# A nanobody against a bacterial YHS domain-containing protein

The nanobody covered a surface of a bacterial YHS domain-containing protein made up of a short helix, a neighbouring strand and the loops around them. Acidic side chains were plentiful there, interspersed with serines and a few hydrophobic residues.

Target sequence: MKGDENDPDEFSVVENKKIYFCCGSCVSKFDENQAYYIKAIPELQKKFTDAELKKIGVDKVELLEQRFCPIYPERIINPNSKTIEYKGKTIYLWSSSAARRWARDADRYYEEAVNAGILK

Starting nanobody: QVQLQESGGGLVQPGGSLRLSCAASGFALSDNNMRWYRQAPGEEREFVAFITKDGTTINYADSVKGRFTISRDNGKNTLYLQMNSLKPEDTAVYFCVARNSSGDKSWGQGTQVTVSS

Here is the predicted structure of the unmutated complex.
Amino acid sequence: MKGDENDPDEFSVVENKKIYFCCGSCVSKFDENQAYYIKAIPELQKKFTDAELKKIGVDKVELLEQRFCPIYPERIINPNSKTIEYKGKTIYLWSSSAARRWARDADRYYEEAVNAGILK
Amino acid sequence: QVQLQESGGGLVQPGGSLRLSCAASGFALSDNNMRWYRQAPGEEREFVAFITKDGTTINYADSVKGRFTISRDNGKNTLYLQMNSLKPEDTAVYFCVARNSSGDKSWGQGTQVTVSS
Repeated sequence: MKGDENDPDEFSVVENKKIYFCCGSCVSKFDENQAYYIKAIPELQKKFTDAELKKIGVDKVELLEQRFCPIYPERIINPNSKTIEYKGKTIYLWSSSAARRWARDADRYYEEAVNAGILK
Repeated sequence: QVQLQESGGGLVQPGGSLRLSCAASGFALSDNNMRWYRQAPGEEREFVAFITKDGTTINYADSVKGRFTISRDNGKNTLYLQMNSLKPEDTAVYFCVARNSSGDKSWGQGTQVTVSS
């Protein structure tokens, strides 16, 4: 995804630490789900002390079984991500755009995502 | 037309208070995470405060923590920054910024805050 890597505003602040992202939608998803992403991304978790992690609430996070979006497989989904029902399963998707793409060819995307290890 | 318009800036003595407002038109504030930034002459833009669209996460820069309060009133489509115990180093142009879930940003034009005896 093309992002604003040189934009000084593509960061979030948590416990007085700046965390930079490649795109504005990544900043938005992180800001809406800070504890979840800090737990899900070990490189982020390492930036905080155990006391800070507890203050943020990382110790109360339960990670989803699904880690990545099947449409944008580099994107880590979160519990507030868009969902769609597929043959009795809840599928998490990065965005409304991902949901529209999924809906156009769900059986193919599902098969590809299973082969890639993103879905079971 | 999508716009953010700040108001409430002015000249104030050290120790004083101001409340900045940022009125949104052309879009719903409730769809956006909101930030305040400030910039003094010759300085880089500095993060001040952040609030999520549902109000559940709020972050402050250490330099303003305990003195400034960010809030939102989605019914009035307006963001606020209550600034207490103002210091000369708080002198800057203050900008509000809206960011939606797609990551699109909208900037206000800024309002000047001057803290001086």

All structures and outcomes here were computed, and none was tested by experiment. Residues are numbered sequentially along each chain, without an antibody numbering scheme. Each design was made from the baseline, the best sequence up to that point.

## Binder positions 35 and 59, and the CDR3 loop

The first design put glutamine in place of Arg35 in CDR1 and aspartate in place of Asn59 in CDR2. Its affinity was estimated to be lower than the baseline's. Arg35 had formed a salt bridge with the target's Asp31 and a hydrogen bond to the backbone of its Phe11, while Asn59 had hydrogen-bonded to its Gln34. The variant could not be placed reliably on the target, so neither substitution could be singled out. Both were dropped.

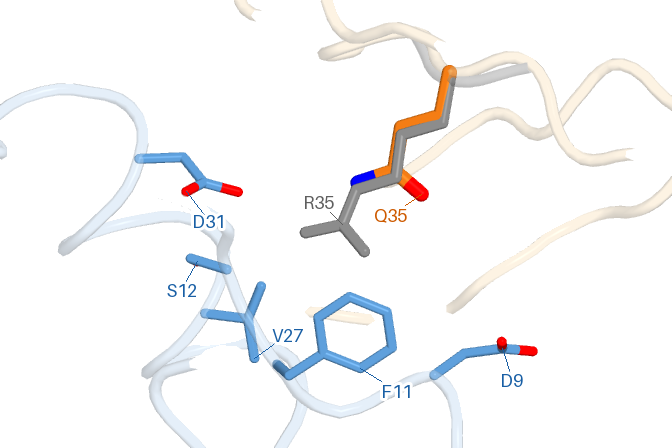
Glutamine in place of Arg35, overlaid on the earlier pose near the target's Phe11 and Asp31, with the old side chain gray, the new one orange and target residues blue. Throughout, dashed lines are the polar contacts of just the one model drawn; the description keeps to bonds found in a majority of the models.

With leucine in place of Gly103 in CDR3, the nanobody was probably a weaker binder than the baseline. The glycine had just grazed the target's Gly24, Ser25 and Ser28, and the variant had no dependable binding position. A side chain may have crowded the helix, or the loop may have needed glycine's backbone freedom.

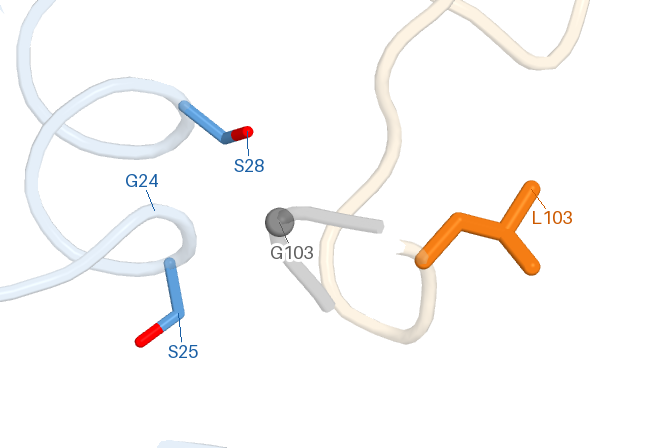
Leucine in place of Gly103, overlaid on the earlier pose beside the target's Gly24, Ser25 and Ser28.

For proline in place of Asn59 with alanine in place of Gly103, the prediction was that binding deteriorated. Proline could not supply asparagine's hydrogen bond to the target's Gln34, and alanine again put a side chain close to the helix. Either could have mattered, but the modelled complex was too uncertain to tell. The starting sequence remained the baseline.

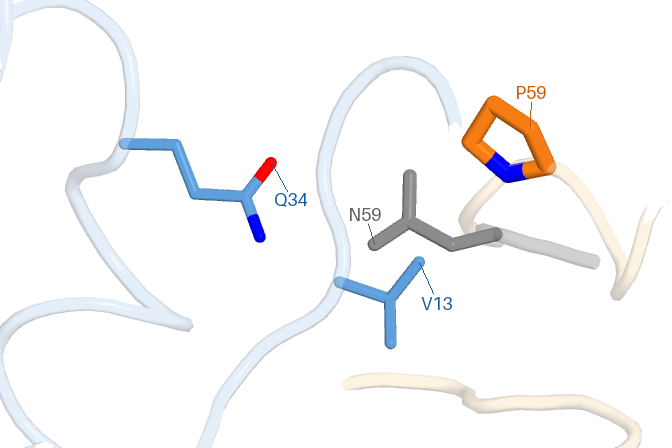
Proline in place of Asn59, overlaid on the earlier pose near the target's Val13 and Gln34.

Grafting aspartate in place of Ser102 improved the predicted grip on the target. Both side chains only brushed the target's Ser25, although elsewhere the binder's Lys53 began to pack against the target's Glu32. The local contacts did not explain the gain, which may have come from an effect on the shape of CDR3. Asp102 entered the baseline.

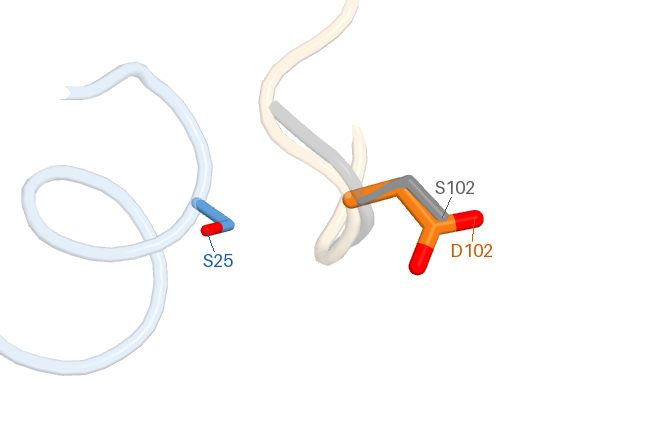
Aspartate in place of Ser102, beside the target's Ser25.

## CDR1 and the acidic pair on the helix

Leucine in place of Asn33 in CDR1, together with serine in place of Thr52 in CDR2, gave an estimated affinity far below the baseline's. The binder's Asn33 had packed against the target's Glu32 and hydrogen-bonded to it, while Thr52 had lain at the fringe of the target's Asp31 and Glu32. Leucine's side chain could not make that bond, but with no trustworthy pose the cause stayed open. The pair was not kept.

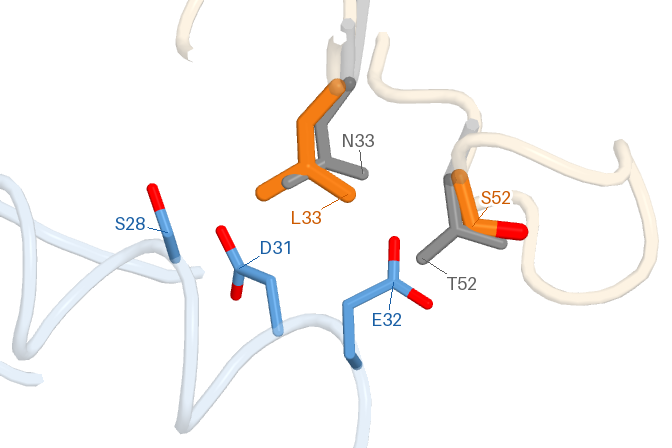
Leucine in place of Asn33 and serine in place of Thr52, near the target's Ser28, Asp31 and Glu32.

The next design combined leucine in place of Asn33 with tyrosine in place of Arg35, and it was probably a stronger binder than the baseline. Leu33 gave up the hydrogen bond to the target's Glu32 but packed against both that residue and Ser28. Tyr35 replaced arginine's salt bridge and backbone bond with a hydrogen bond to the target's Asp31. The binder also lost contacts from Arg45, Phe47 and Ser101 to the target's Asp9, Phe11 and Glu32, respectively.

A better fit against the helix may have outweighed these losses, since even charged residues offer carbon atoms to pack on. Both substitutions were carried forward. Leu33 had now appeared in a predicted loss and a predicted gain, so its companions evidently mattered.

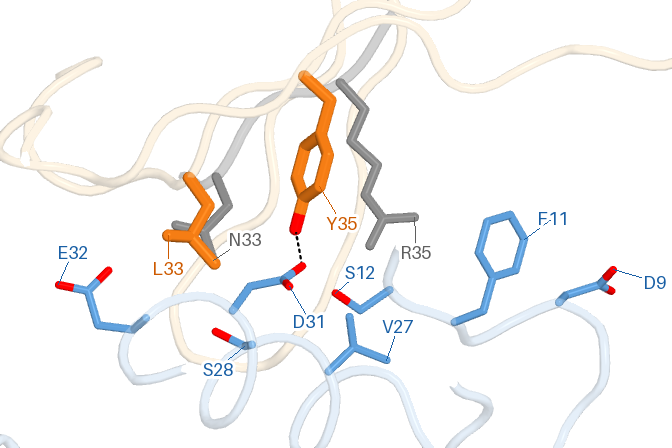
Leucine in place of Asn33 and tyrosine in place of Arg35, with target residues including Phe11, Ser28, Asp31 and Glu32.

## CDR3 and CDR2 along the helix

With phenylalanine in place of both Asn100 and Gly103, modelled binding deteriorated sharply. Asn100 had hydrogen-bonded through its backbone to the target's Ser28, and Gly103 had skimmed the start of the helix. No credible arrangement of the complex emerged, and the baseline stood. Two rings may have been too bulky here, in keeping with the earlier designs that gave position 103 a side chain.

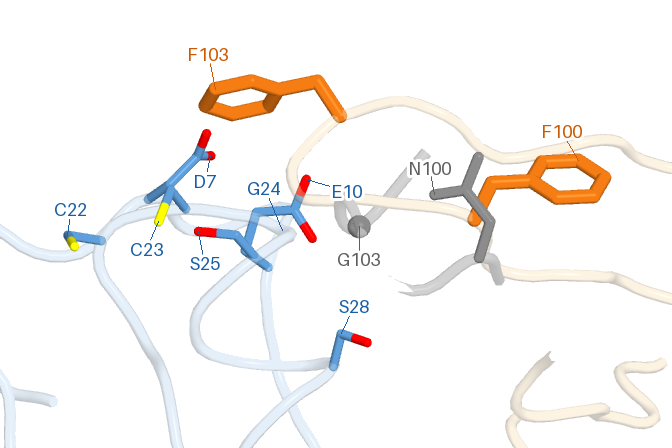
Phenylalanine in place of Asn100 and Gly103, overlaid on the earlier pose near target residues including Gly24, Ser25 and Ser28.

Introducing leucine in place of Phe50 and threonine in place of Ser101 loosened the predicted grip. Leu50 still packed on the target's Asp31, and Thr101 added only a glancing contact with its Ser25 to those with Ser28 and Lys29. The binder's Thr52 gained packing on the target's Glu32, but the binder's Asp54 also came close to that residue's negative charge. This repulsion or the loss of the flat ring could have been responsible. Neither substitution was retained.

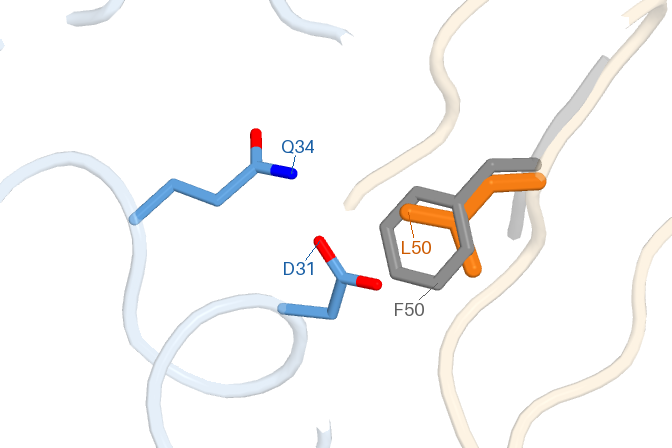
Leucine in place of Phe50, near the target's Asp31 and Gln34.

Aspartate in place of Asn100 gave an estimated affinity close to the baseline's. The hydrogen bond to the target's Ser28 persisted, and because it came from the binder's backbone, a side chain of similar size could presumably leave it undisturbed. The baseline kept Asn100.

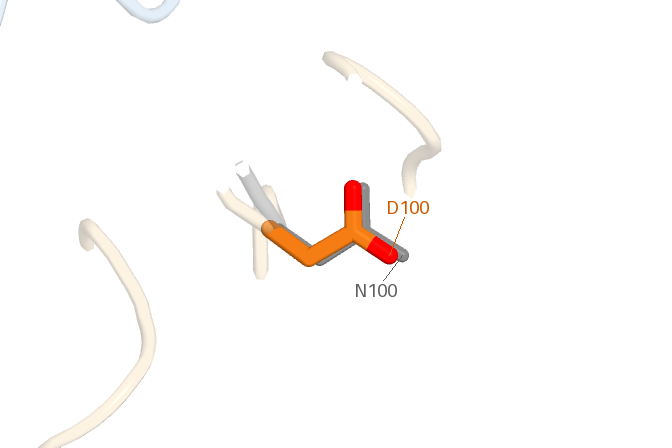
Aspartate in place of Asn100, with no target residue near enough to be drawn.

Against the baseline, a design with serine in place of Thr52 and isoleucine in place of Thr57 was probably the stronger binder. Position 52 stayed marginal to the target's Asp31 and Glu32. Ile57, however, packed against the target's Gln34, which threonine had scarcely reached. The larger hydrophobic side chain was a plausible source of the gain, though it was never tested alone. Both substitutions joined the baseline.

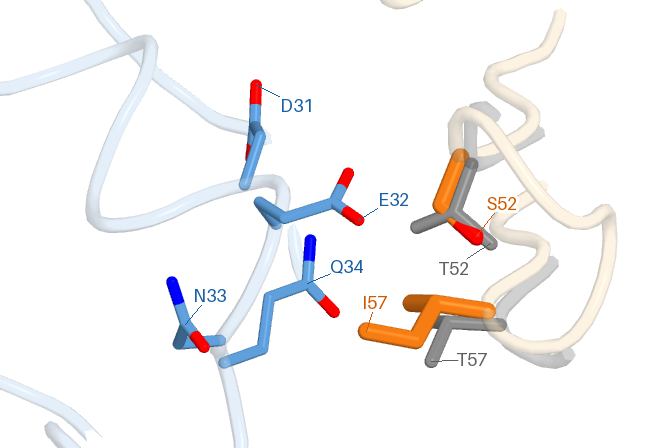
Isoleucine in place of Thr57 and serine in place of Thr52, near the target's Asp31, Glu32 and Gln34.

## Charged and aromatic contacts around Glu10 and Asp31 of the target

For tyrosine in place of Arg99 in CDR3, the prediction was a large loss of binding. Arginine had formed a salt bridge with the target's Glu10 while packing on its Val27 and Ser28. Tyrosine kept the packing and extended it to Gly24, but offered Glu10 only a hydrogen bond. The binder's Lys105 took up a salt bridge with Glu10 and lost its bond to the backbone of the target's Asp9, while the binder's Lys65 moved away from the like-charged target Lys55. These changes apparently could not replace a long, positive side chain at position 99, so Arg99 stayed.

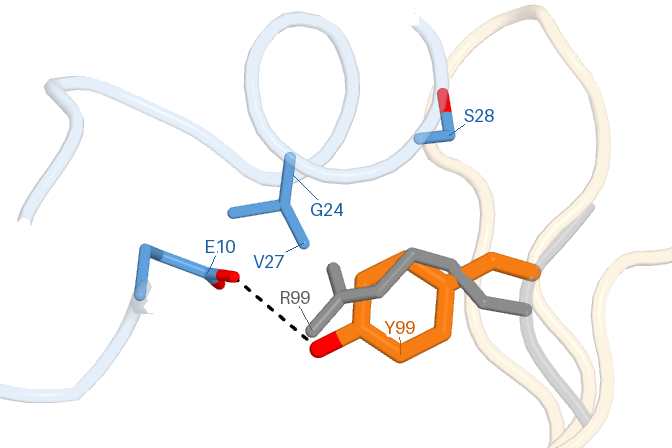
Tyrosine in place of Arg99, among the target's Glu10, Gly24, Val27 and Ser28.

Restoring arginine in place of Tyr35 and serine in place of Asp102 greatly loosened the computed grip. Arg35 recovered its salt bridge with the target's Asp31 and its bond to the Phe11 backbone, while position 102 remained peripheral. The binder's Arg45 and Lys105 both gained salt bridges with the target's Asp9, although Lys105 lost its bond to that residue's backbone. Extra salt bridges thus did not guarantee a better prediction. The result supported keeping Tyr35 and Asp102 without separating their contributions.

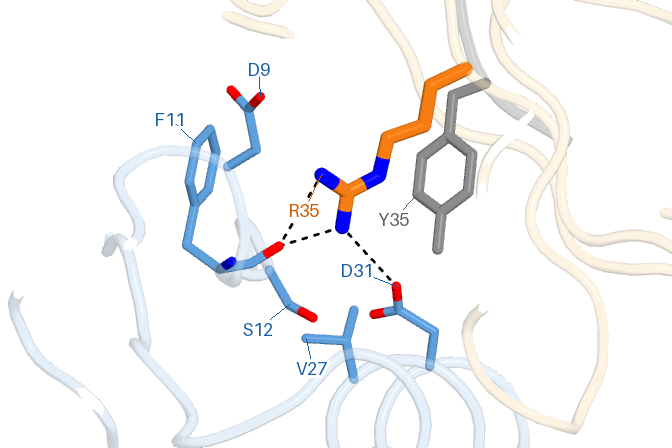
Arginine in place of Tyr35, near target residues including Asp9, Phe11 and Asp31.

With tyrosine in place of Phe50 and arginine in place of Lys53, affinity was estimated to be about that of the baseline. Tyr50 kept the ring against the target's Asp31 and added a hydrogen bond to its backbone. Arg53 kept the packing on the target's Glu32 and added a salt bridge. Such polar contacts may only have repaid the cost of displacing water. The baseline was unchanged.

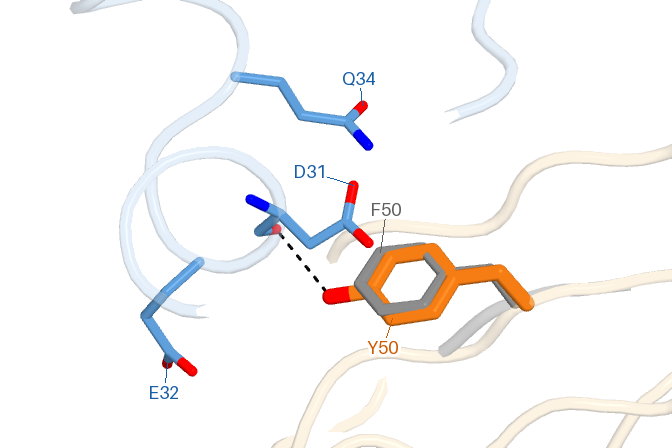
Tyrosine in place of Phe50, beside the target's Asp31, Glu32 and Gln34.

A design with leucine in place of Phe50 and aspartate in place of Ser101 was probably a much weaker binder than the baseline. Position 50 still packed on the target's Asp31, and the backbone at 101 still bonded to its Lys29, though the binder's Lys105 lost its hold on the target's Asp9 backbone. These contacts hardly explained so large a drop. Both designs with Leu50 had fared worse, hinting that the ring mattered, but both had also changed Ser101. The pair was discarded.

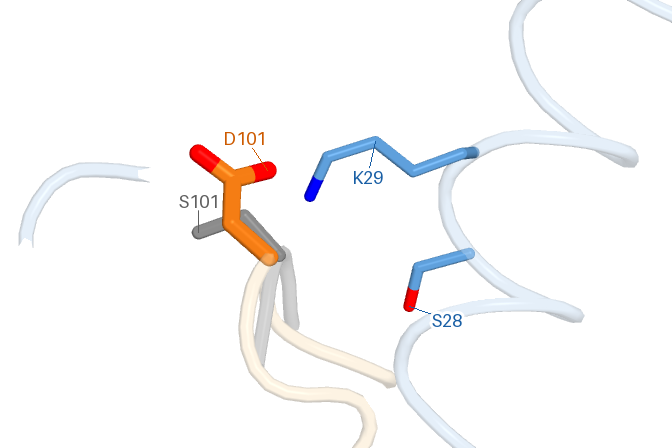
Aspartate in place of Ser101, beside the target's Ser28 and Lys29.

Tyrosine in place of Arg99 was then paired with serine in place of Asn100, and predicted binding fell steeply. Tyr99 again reduced the salt bridge with the target's Glu10 to a hydrogen bond, and the binder's Lys105 again switched from the target's Asp9 backbone to Glu10. Ser100 preserved the backbone bond to the target's Ser28, and the binder's Ser101 added another. Since Tyr99 alone had done similar damage, it was the likely cause, and the baseline held.

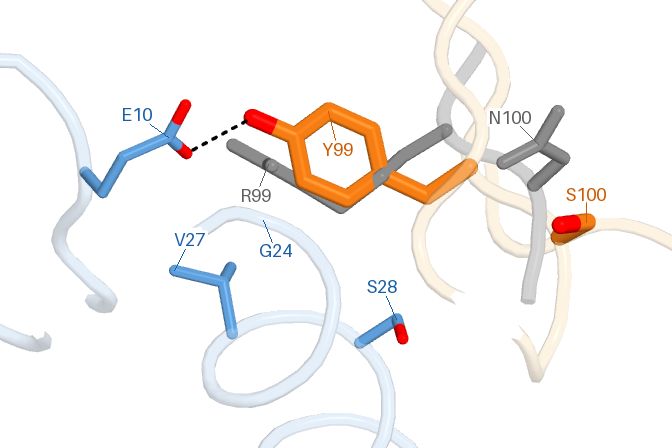
Tyrosine in place of Arg99 and serine in place of Asn100, near the target's Glu10, Gly24, Val27 and Ser28.

Grafting aspartate in place of Phe50 loosened the modelled grip considerably. A ring that had packed on the target's Asp31 became a negative charge beside it. The binder's Asn59 gained a hydrogen bond to the target's Val13 backbone, while Lys105 lost its bond to the target's Asp9. Repulsion and lost packing together were a likely explanation, and Phe50 stayed.

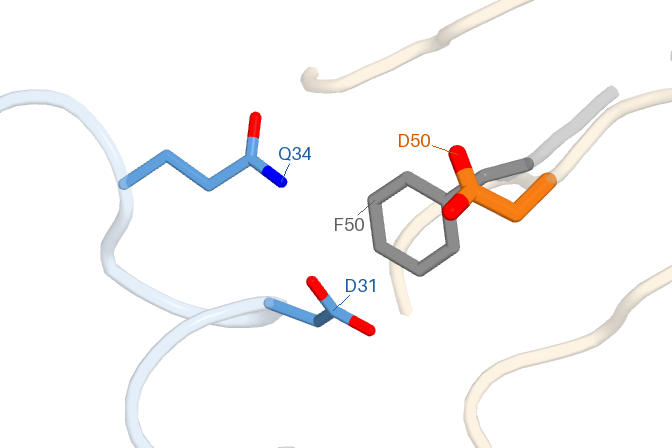
Aspartate in place of Phe50, near the target's Asp31 and Gln34.

Isoleucine in place of Leu33, with asparagine in place of Tyr35, gave an estimated affinity far lower than the baseline's. Leu33 had been packing on the target's Ser28, Asp31 and Glu32, and Tyr35 had been hydrogen-bonded to Asp31. The variant's position on the target was unresolved. Isoleucine branches nearer the backbone and asparagine has much less reach than tyrosine, so either might have spoiled the fit. Neither was adopted.

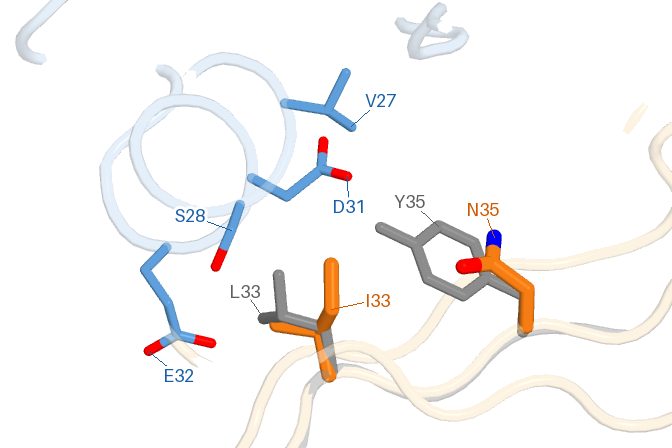
Isoleucine in place of Leu33 and asparagine in place of Tyr35, near the target's Val27, Ser28, Asp31 and Glu32.

## What the target's surface favored

The best design overall carried Leu33, Tyr35, Ser52, Ile57 and Asp102. It was predicted to bind far better than the starting nanobody, with moderate confidence in the modelled interface.

Final nanobody: QVQLQESGGGLVQPGGSLRLSCAASGFALSDNLMYWYRQAPGEEREFVAFISKDGTIINYADSVKGRFTISRDNGKNTLYLQMNSLKPEDTAVYFCVARNSDGDKSWGQGTQVTVSS

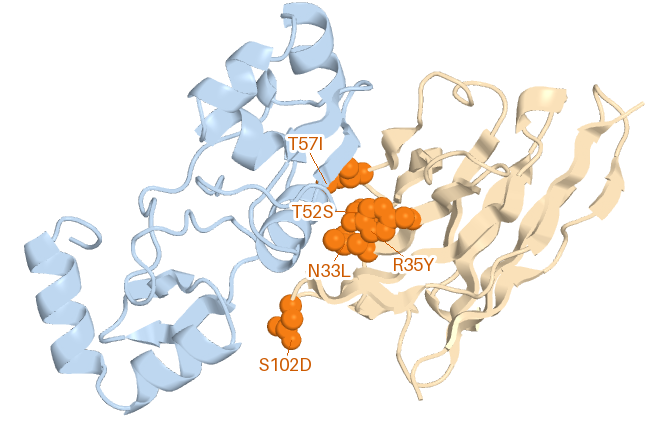
The final complex, with the target pale blue, the binder pale orange and side chains that differ from the start shown as orange spheres.

The predictions favored close packing along the target's helix, from Ser28 to Gln34. On the binder, that meant leucine at 33 together with tyrosine at 35 reaching the target's Asp31, an aromatic ring at 50 over the same aspartate, and isoleucine at 57, introduced with Ser52, against the target's Gln34. Asn59 also bonded to Gln34, while the framework residues Phe47 and Asp62, never varied, met the target's Val13 and Asn16.

In CDR3, the predictions favored arginine at 99 to pair with the target's Glu10 and lie across its Val27 and Ser28. Positions 100 and 101 bound the helix through their backbones, with asparagine or aspartate acceptable at 100 and serine best retained at 101. Aspartate was preferred at 102 for unclear reasons, and glycine at 103. Lys105's bond to the target's Asp9 backbone was missing from several much poorer designs, though it was never shown to be the cause.

The predictions argued against a negative charge at 50, tyrosine at 99, a side chain at 103, and adding salt bridges merely because the target's surface was acidic.